Scientist: The target is the probable chemoreceptor glutamine deamidase CheD from an unclassified Desulfobacula.

Target sequence: MTQDTRPVVQDYFLRPGFIYLPERPTTISTVLGSSVAVSLYDRSLKTGGMSHFLFPHVKGRDKATSFYGNVAVLTLIRMMTGNGSKASNLEAQVFGGAFNTEVSKRDIGRDNLRTARHILLNQKIKIVSEDVGGELGRKIVFNTSTYEIGILKVGRLRESDWYPYSNDR

Starting minibinder: MIKIKRLEDNIRLEYDEENGIIKFIMDLAGGEELIIQGRRLTPESIIKIIRKFLKMIDPDSETYKEYREQIEKLS

Backbone model:
């Protein structure tokens, strides 16, 4: 592939419990119910990443996984600062945290949102936008190089929305 | 402050002056909603994102037809 200078924007589907900080321009997509995604963008380096977590807070290092907000959000921040970002240049957006009473009896989405906001505040990272709460699920696309985000709010998420690359589809 | 400009009955732009975020918001059938946002939002970037969502929707659905029609209006 000599002389290939194309501006390739790759696609990546961010599954629950995953954190992704691409090294090249990427459209990151995900789907959210009561789970929360946090995007971080460095306006100086023009790089961005996203985390998607299901549960609010975990105590104890032996149980700490990126399924939990305190791990997922802090890990994404540390990945970006480890790549040269300064916290003062990071901007956060927060998505998800829905509460659909026909699907769940507990508003874990509110707890997830509180966790994300708490970590970002403690790390002095500005939240510049939120699309959170309510009853609707969300499909998200995030372009890490342009910082553009698409949000499709839907009344119903299907199992196939969570696993778009399954061979059974 | 949020400034609002309506483009169509179901389409508006919102500008968040404090954070510098522009939102393109399209209300859809069934209470659904499409939001596209950024700091330098252009018609071309809006269309690109809508096309991404089209790939995630059943092409035989009424929702898909609505998105195709809106792309034509924006083009």
């Amino acid at each position: 592939m000599t002389q290939d200078t194309r501006p390739v924007v790759q696609d990546y589907f961010l599954r629950p419990g995953f954190i992704y900080l691409p090294e090249r321009p990427t459209t990151i997509s995900t789907v959210l119910g009561s789970s929360v995604a946090v995007s971080l963008y460095d306006r100086s380096l023009k790089t961005g990443g996203m985390s998607h977590f299901l549960f609010p807070h975990v105590k104890g290092r032996d149980k700490a996984t990126s399924f939990y907000g305190n791990v997922a959000v802090l890990t994404l921040i540390r990945m970006m600062t480890g790549n040269g970002s300064k916290a003062s240049n990071l901007e956060a957006q927060v998505f998800g945290g829905a509460f659909n009473t026909e699907v769940s009896k507990r508003d874990i989405g509110r707890d997830n949102l509180r966790t994300a906001r708490h970590i970002l505040l403690n790390q002095k990272i500005k939240i510049v936008s939120e699309d959170v709460g309510g009853e609707l699920g969300r499909k998200i696309v995030f372009n890490t190089s342009t910082y553009e985000i698409g949000i499709l709010k839907v009344g119903r998420l299907r199992e196939s929305d969570w696993y778009p690359y399954s061979n059974d589809r | 402050m949020i400034k609002i400009k309506r483009l169509e009955d179901n389409i508006r732009l919102e500008y968040d002056e404090e954070n510098g975020i522009i939102k393109f918001i399209m209300d859809l059938a069934g209470g659904e909603e499409l939001i596209i946002q950024g700091r330098r939002l252009t018609p071309e970037s809006i269309i690109k994102i809508i096309r991404k969502f089209l790939k995630m929707i059943d092409p035989d659905s009424e929702t898909y037809k609505e998105y195709r029609e809106q792309i034509e209006k924006l083009s």

Colleague: All structures and binding effects here are computed predictions rather than laboratory measurements.

Scientist: What happens when binder Glu32 changes to Phe, Leu34 to Trp and Leu41 to Ile?

Colleague: Predicted binding is greatly reduced. Phe32 keeps the contact with target Val154 and adds Gly155, and Trp34 reaches target Leu152, but binder Ile49 leaves target Glu148. These contacts hardly explain so large a drop. The starting design remains the parent.

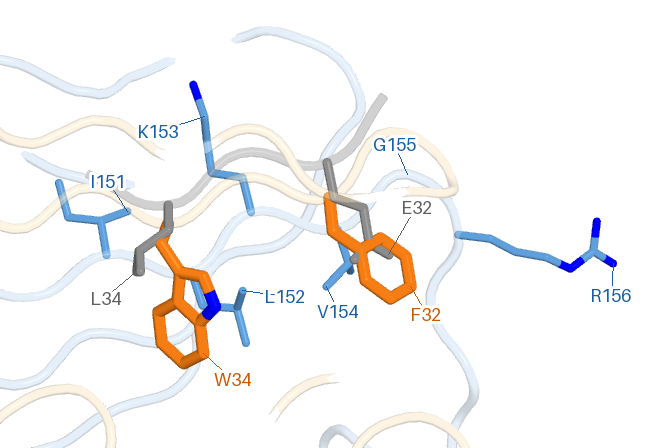
Glu32 to Phe and Leu34 to Trp near target Leu152, Val154 and Gly155, with old side chains gray, new ones orange and target residues blue. Only one of the repeated predictions is pictured each time, with dashes for its possible hydrogen bonds; some don't hold up in repeat predictions, and the text doesn't count them.

Scientist: What about Glu32 to Asp, Glu33 to Ser and Leu34 to Arg?

Colleague: This design is predicted to bind much worse. Binder position 33 loses both its salt bridge and its backbone hydrogen bond with target Lys153. That bond helps pair a binder strand with a target strand, so the pairing may be fraying.

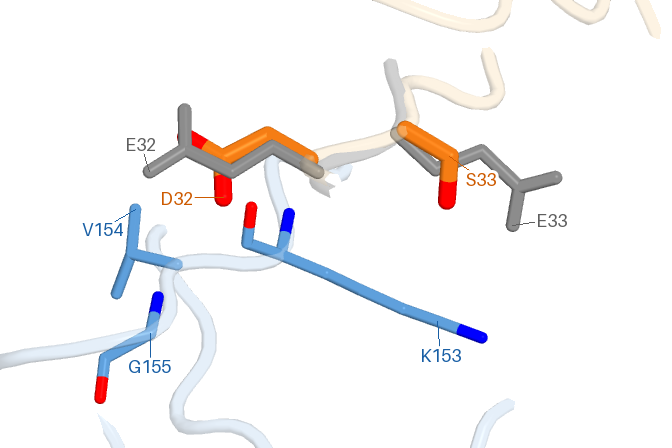
Glu32 to Asp and Glu33 to Ser beside target Lys153 and Val154.

Scientist: And Glu32 to Asp with Phe53 to Trp?

Colleague: The predicted effect is negative. From the binder's first helix, Phe53 rests against target Lys139, Val141, Gly150, Ile151 and Leu152. Trp keeps only Lys139 and Leu152, suggesting that its larger ring fits this mostly nonpolar patch poorly, though Asp32 may contribute.

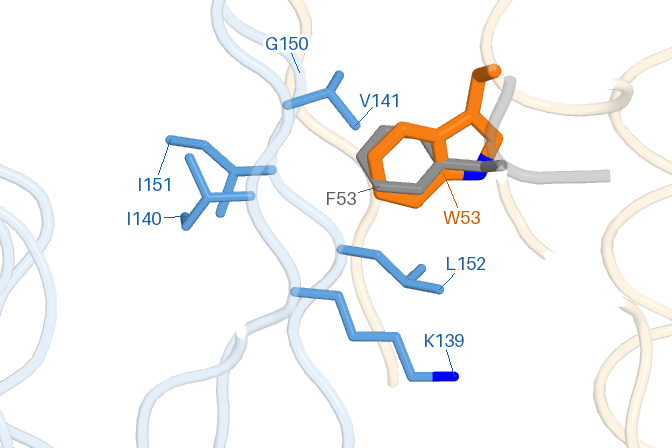
Phe53 to Trp near target Lys139, Val141 and Leu152.

Scientist: How do Glu18 to Arg, Glu33 to Asn and Arg39 to Val fare?

Colleague: Predicted binding is essentially unchanged, so the parent stays. Asn33 loses the salt bridge to target Lys153 but preserves the backbone bond. Val39 trades a salt bridge with target Glu91 for packing against Arg43 and Tyr147, which may compensate.

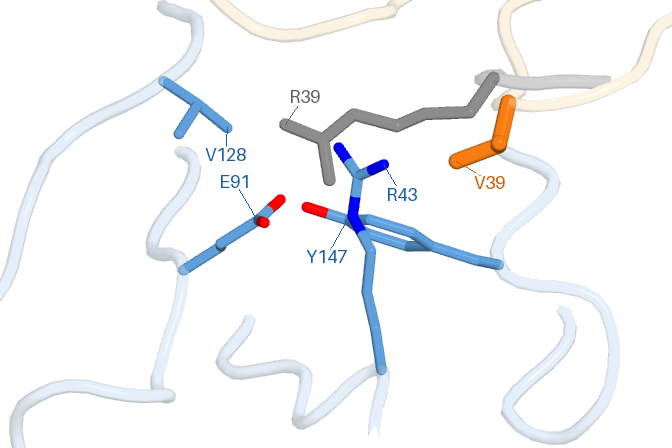
Arg39 to Val among target Arg43, Glu91 and Tyr147.

Scientist: What of Glu32 to Arg, Arg39 to Ala and Leu41 to Val?

Colleague: Together they are expected to hurt badly. The binder shifts, Arg32 only grazes target Val154, and the bridge to target Glu91 disappears. A new backbone bond from Ala39 to target Ile149 apparently cannot make up the difference.

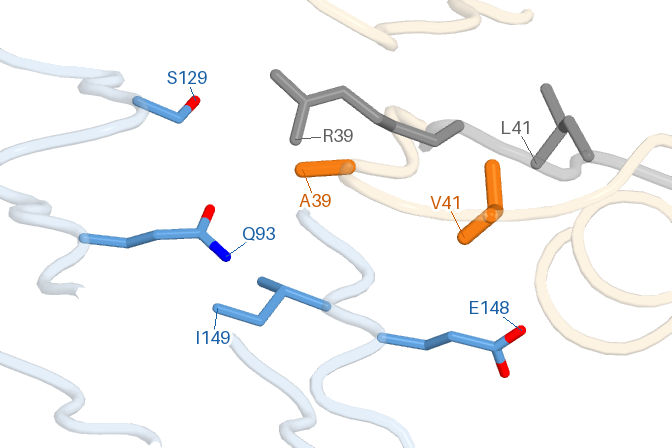
Arg39 to Ala and Leu41 to Val near target Glu148 and Ile149, with the old binder overlaid on the new pose.

Scientist: Suppose we change Gly31 to Met and Gln37 to Trp?

Colleague: The predicted effect is neutral. On the pairing strand, Trp37 retains hydrogen bonds to target Gln93 and Ile149 and spreads over Phe95, Asp131 and their neighbors, while Met31 scarcely reaches the target. The added contact brings no evident advantage, and neither change is kept.

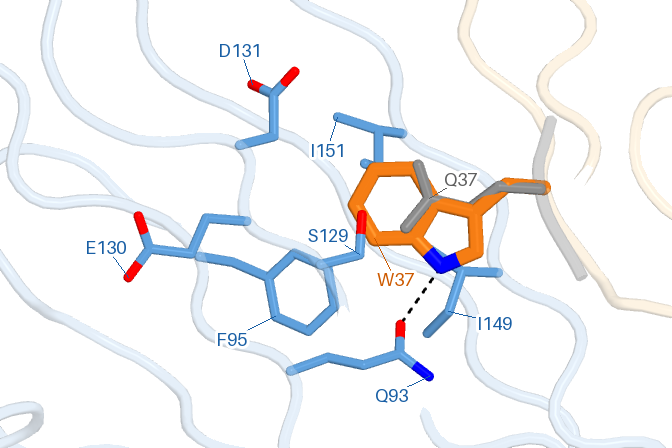
Gln37 to Trp among target Gln93, Phe95 and Ile149.

Scientist: And Lys23 to Arg with Ile36 to Met?

Colleague: That is expected to be a weaker binder. Arg23 gains a hydrogen bond to target Ser129, and Met36 stays as peripheral as Ile was. Elsewhere, binder Ser45 loses its hydrogen bond to target Glu148, but the cause of the decline is unclear.

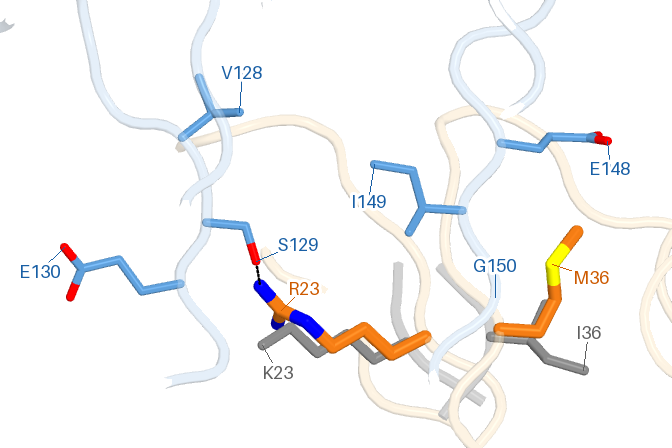
Lys23 to Arg and Ile36 to Met near target Ser129 and Ile149.

Scientist: What do Glu33 to Arg and Lys48 to Arg do?

Colleague: Predicted binding is improved, and this becomes the parent. Where Lys48 has no lasting contact, Arg48 reaches from the first helix to form a salt bridge with target Glu148. Arg33 gives up the bridge to target Lys153 but keeps the backbone bond, and binder Ile49 moves from target Glu148 to nonpolar Val141, a plausibly better partner. Neither change can take sole credit.

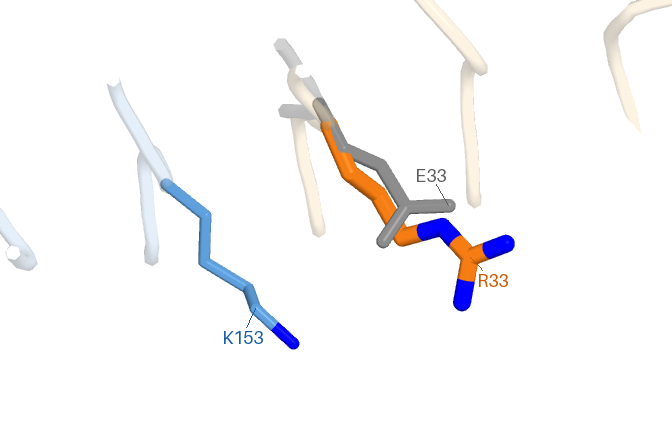
Glu33 to Arg beside target Lys153.

Scientist: On that parent, what about Leu34 to Lys, Ile35 to Leu and Ser45 to Pro?

Colleague: The predicted effect is strongly negative. No reliable binding arrangement emerges, so new contacts cannot be read. In the parent, these residues meet target Leu152, Ile151 and Glu148, respectively. Charge beside a nonpolar patch, altered strand branching or the lost hydroxyl could each matter.

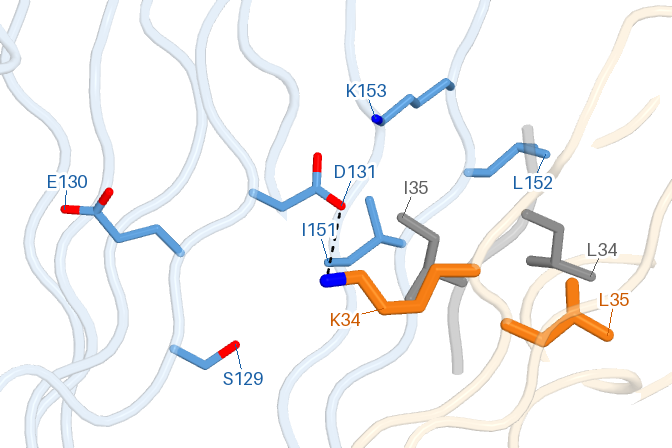
Leu34 to Lys and Ile35 to Leu with target Ile151 and Leu152.

Scientist: How about Glu32 to Arg, Ile35 to Met and Ile57 to Leu?

Colleague: The design is predicted to bind worse. Met35 preserves pairing with target Ile151, but Arg32 loses a hydrogen bond to target Gly155. Leu57 leaves target Trp162 for Lys139 and Leu152, and neighboring backbone bonds to target Asp161 and Tyr163 vanish, possibly loosening that edge.

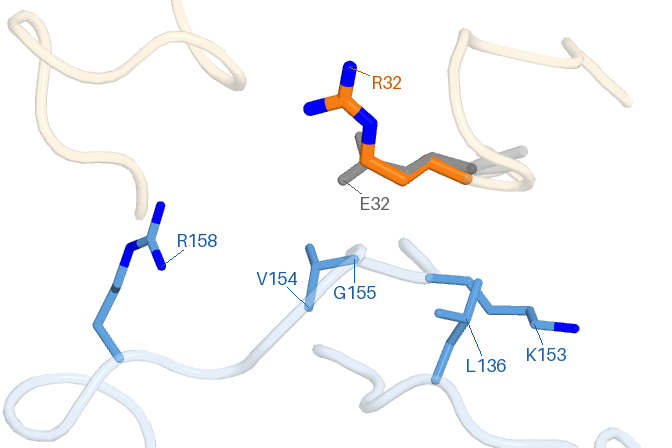
Glu32 to Arg near target Lys153, Val154 and Gly155.

Scientist: And Ile36 to Trp with Met56 to Lys?

Colleague: Predicted binding is reduced. Trp36 adds packing, but Lys56 abandons target Lys139, Trp162 and Tyr163 for a salt bridge with Asp11. Binder Lys52 loses its own bridge to that aspartate, suggesting competition, and binder Arg48 loses its bridge too.

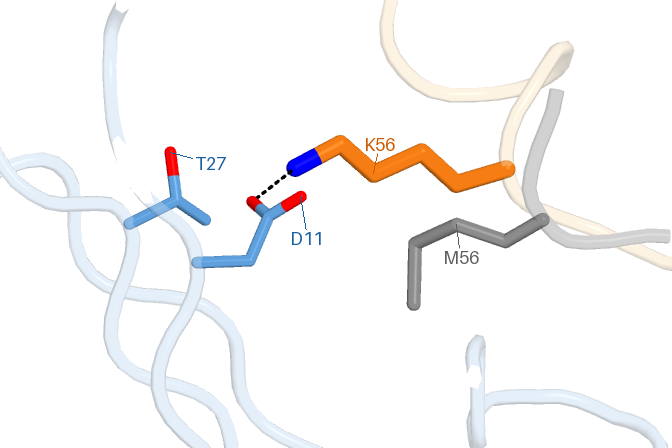
Met56 to Lys near target Asp11 and Thr27, with the old binder overlaid on the new pose.

Scientist: What follows from Asn19 to Phe, Ser45 to Asn and Thr63 to Ile?

Colleague: This is expected to be a far weaker binder. Loop residue Asn19 hydrogen bonds to target Lys126 and the Val128 backbone, which a phenyl ring cannot do. Asn45 still bonds to target Glu148, while Ile63 loses target Asp161 and Trp162. The missing loop bonds are one plausible cause.

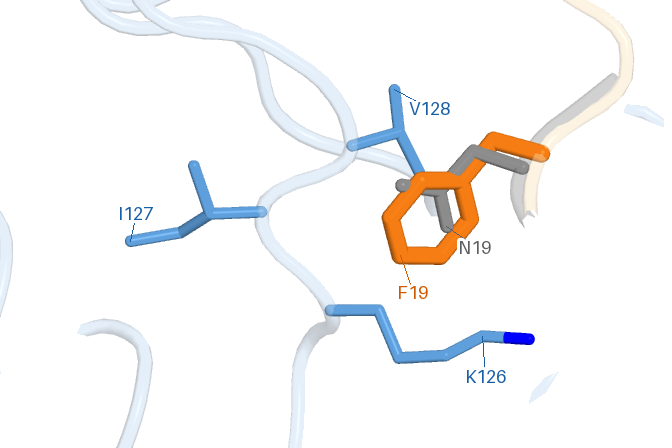
Asn19 to Phe beside target Lys126 and Val128.

Scientist: What about Ser45 to Thr and Ser61 to Asp?

Colleague: They are expected to hurt. Thr45 keeps the hydrogen bond to target Glu148, and Asp61 gains a salt bridge with target Arg158. However, binder Ile49 loses target Val141, and binder Met56 loses target Trp162 and Tyr163, perhaps outweighing that gain.

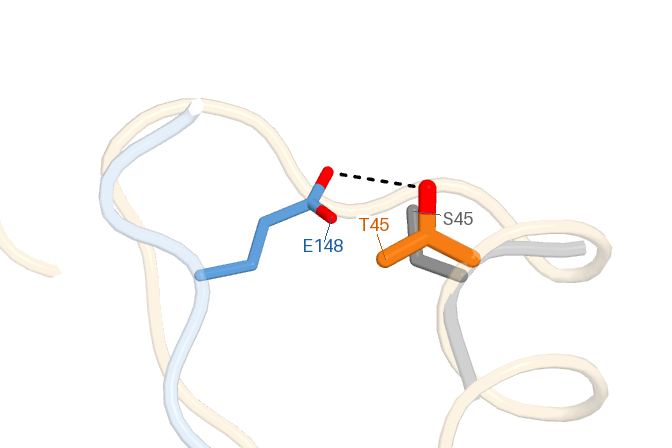
Ser45 to Thr beside target Glu148.

Scientist: And Arg40 to His with Arg48 to Asn?

Colleague: Predicted binding is about the same, and the parent stays. His40 remains marginal. Asn48 loses the bridge to target Glu148, which binder Leu41 and Ile49 now touch instead, so that bridge seems replaceable.

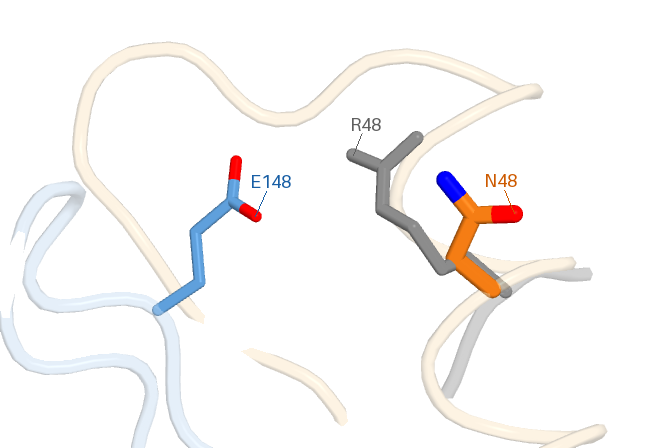
Arg48 to Asn near target Glu148.

Scientist: How do Gly38 to Asn, Ser45 to Met and Thr63 to Asn fare?

Colleague: This design is predicted to bind better and becomes the parent. Unlike glycine, Asn38 has a side chain to offer, and it hydrogen bonds to the target's Thr146 backbone and lies against Tyr147, plausibly extending the strand's grip. Met45 replaces a hydrogen bond to target Glu148 with packing. Asn63 loses target Asp161 and Trp162, so those contacts appear dispensable here. The individual contributions remain unresolved.

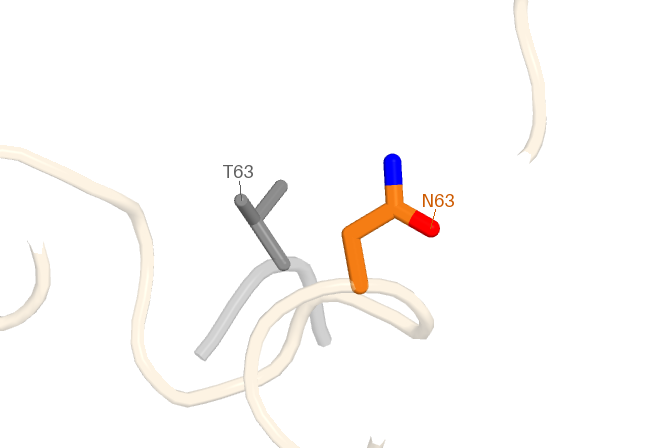
Thr63 to Asn, with the old binder overlaid on the new pose.

Scientist: From there, what of Arg33 to Lys, Ile35 to Val and Arg48 to Lys?

Colleague: The predicted effect is negative. Backbone bonds to target Lys153 and Ile151 survive, as does the bridge to Glu148. Binder Glu32 slips off target Leu152, but otherwise the contacts explain little.

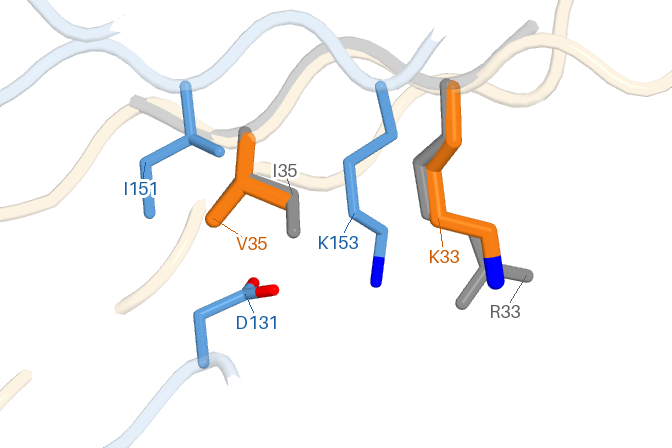
Arg33 to Lys and Ile35 to Val beside target Lys153 and Ile151.

Scientist: And Gly31 to Lys with Tyr67 to Trp?

Colleague: Predicted binding is reduced. Lys31 merely brushes target Leu136. Trp67, on the second helix, settles against target Leu152 while binder Glu32 loses that contact, so the bigger ring may just displace an existing partner.

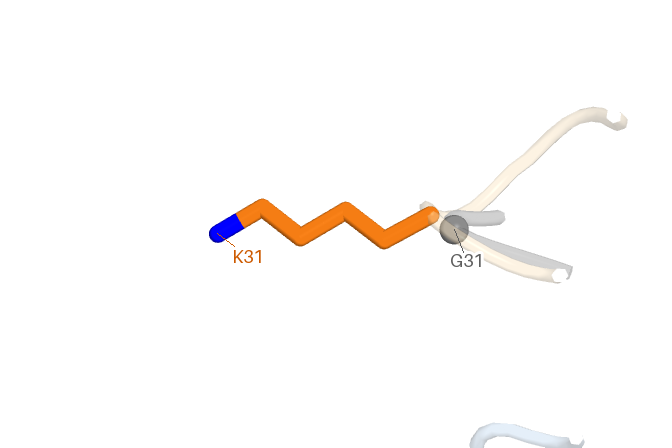
Gly31 to Lys on the binder.

Scientist: Which design is best overall?

Colleague: The one carrying Glu33 to Arg, Gly38 to Asn, Ser45 to Met, Lys48 to Arg and Thr63 to Asn. It is predicted to bind far better than the start, with a confidently modelled interface.

Its sequence: MIKIKRLEDNIRLEYDEENGIIKFIMDLAGGERLIIQNRRLTPEMIIRIIRKFLKMIDPDSENYKEYREQIEKLS

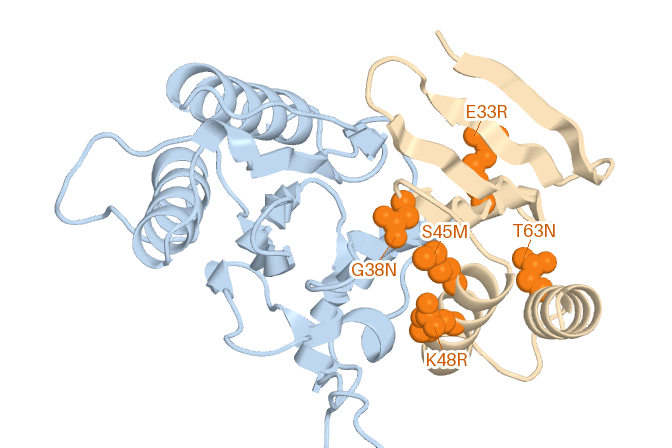
The final complex, with the target pale blue, the binder pale orange and side chains differing from the start as orange spheres.

Scientist: So what does this target want from a binder?

Colleague: The predictions favor a strand whose backbone pairs binder positions 33, 35 and 37 with target Lys153, Ile151 and Ile149. Nonpolar side chains support it: binder Phe53 and Ile49 cover the patch around target Val141, Ile35 meets target Ile151, and Ile21 meets target Val128.

Around these, they favor hydrogen-bonding amides at binder positions 19, 37 and 38. Binder Arg39, Arg48 and Lys52 match acidic target Glu91, Glu148 and Asp11, although the first two bridges seem replaceable.

They disfavor combinations that break strand pairing, enlarge binder Phe53, put charge at Leu34 or Met56, or remove Asn19's hydrogen bonds. Every design replacing binder Glu32 is also predicted to bind worse. These warnings all come from grouped changes, and across them, extra aromatic bulk never brings a predicted gain.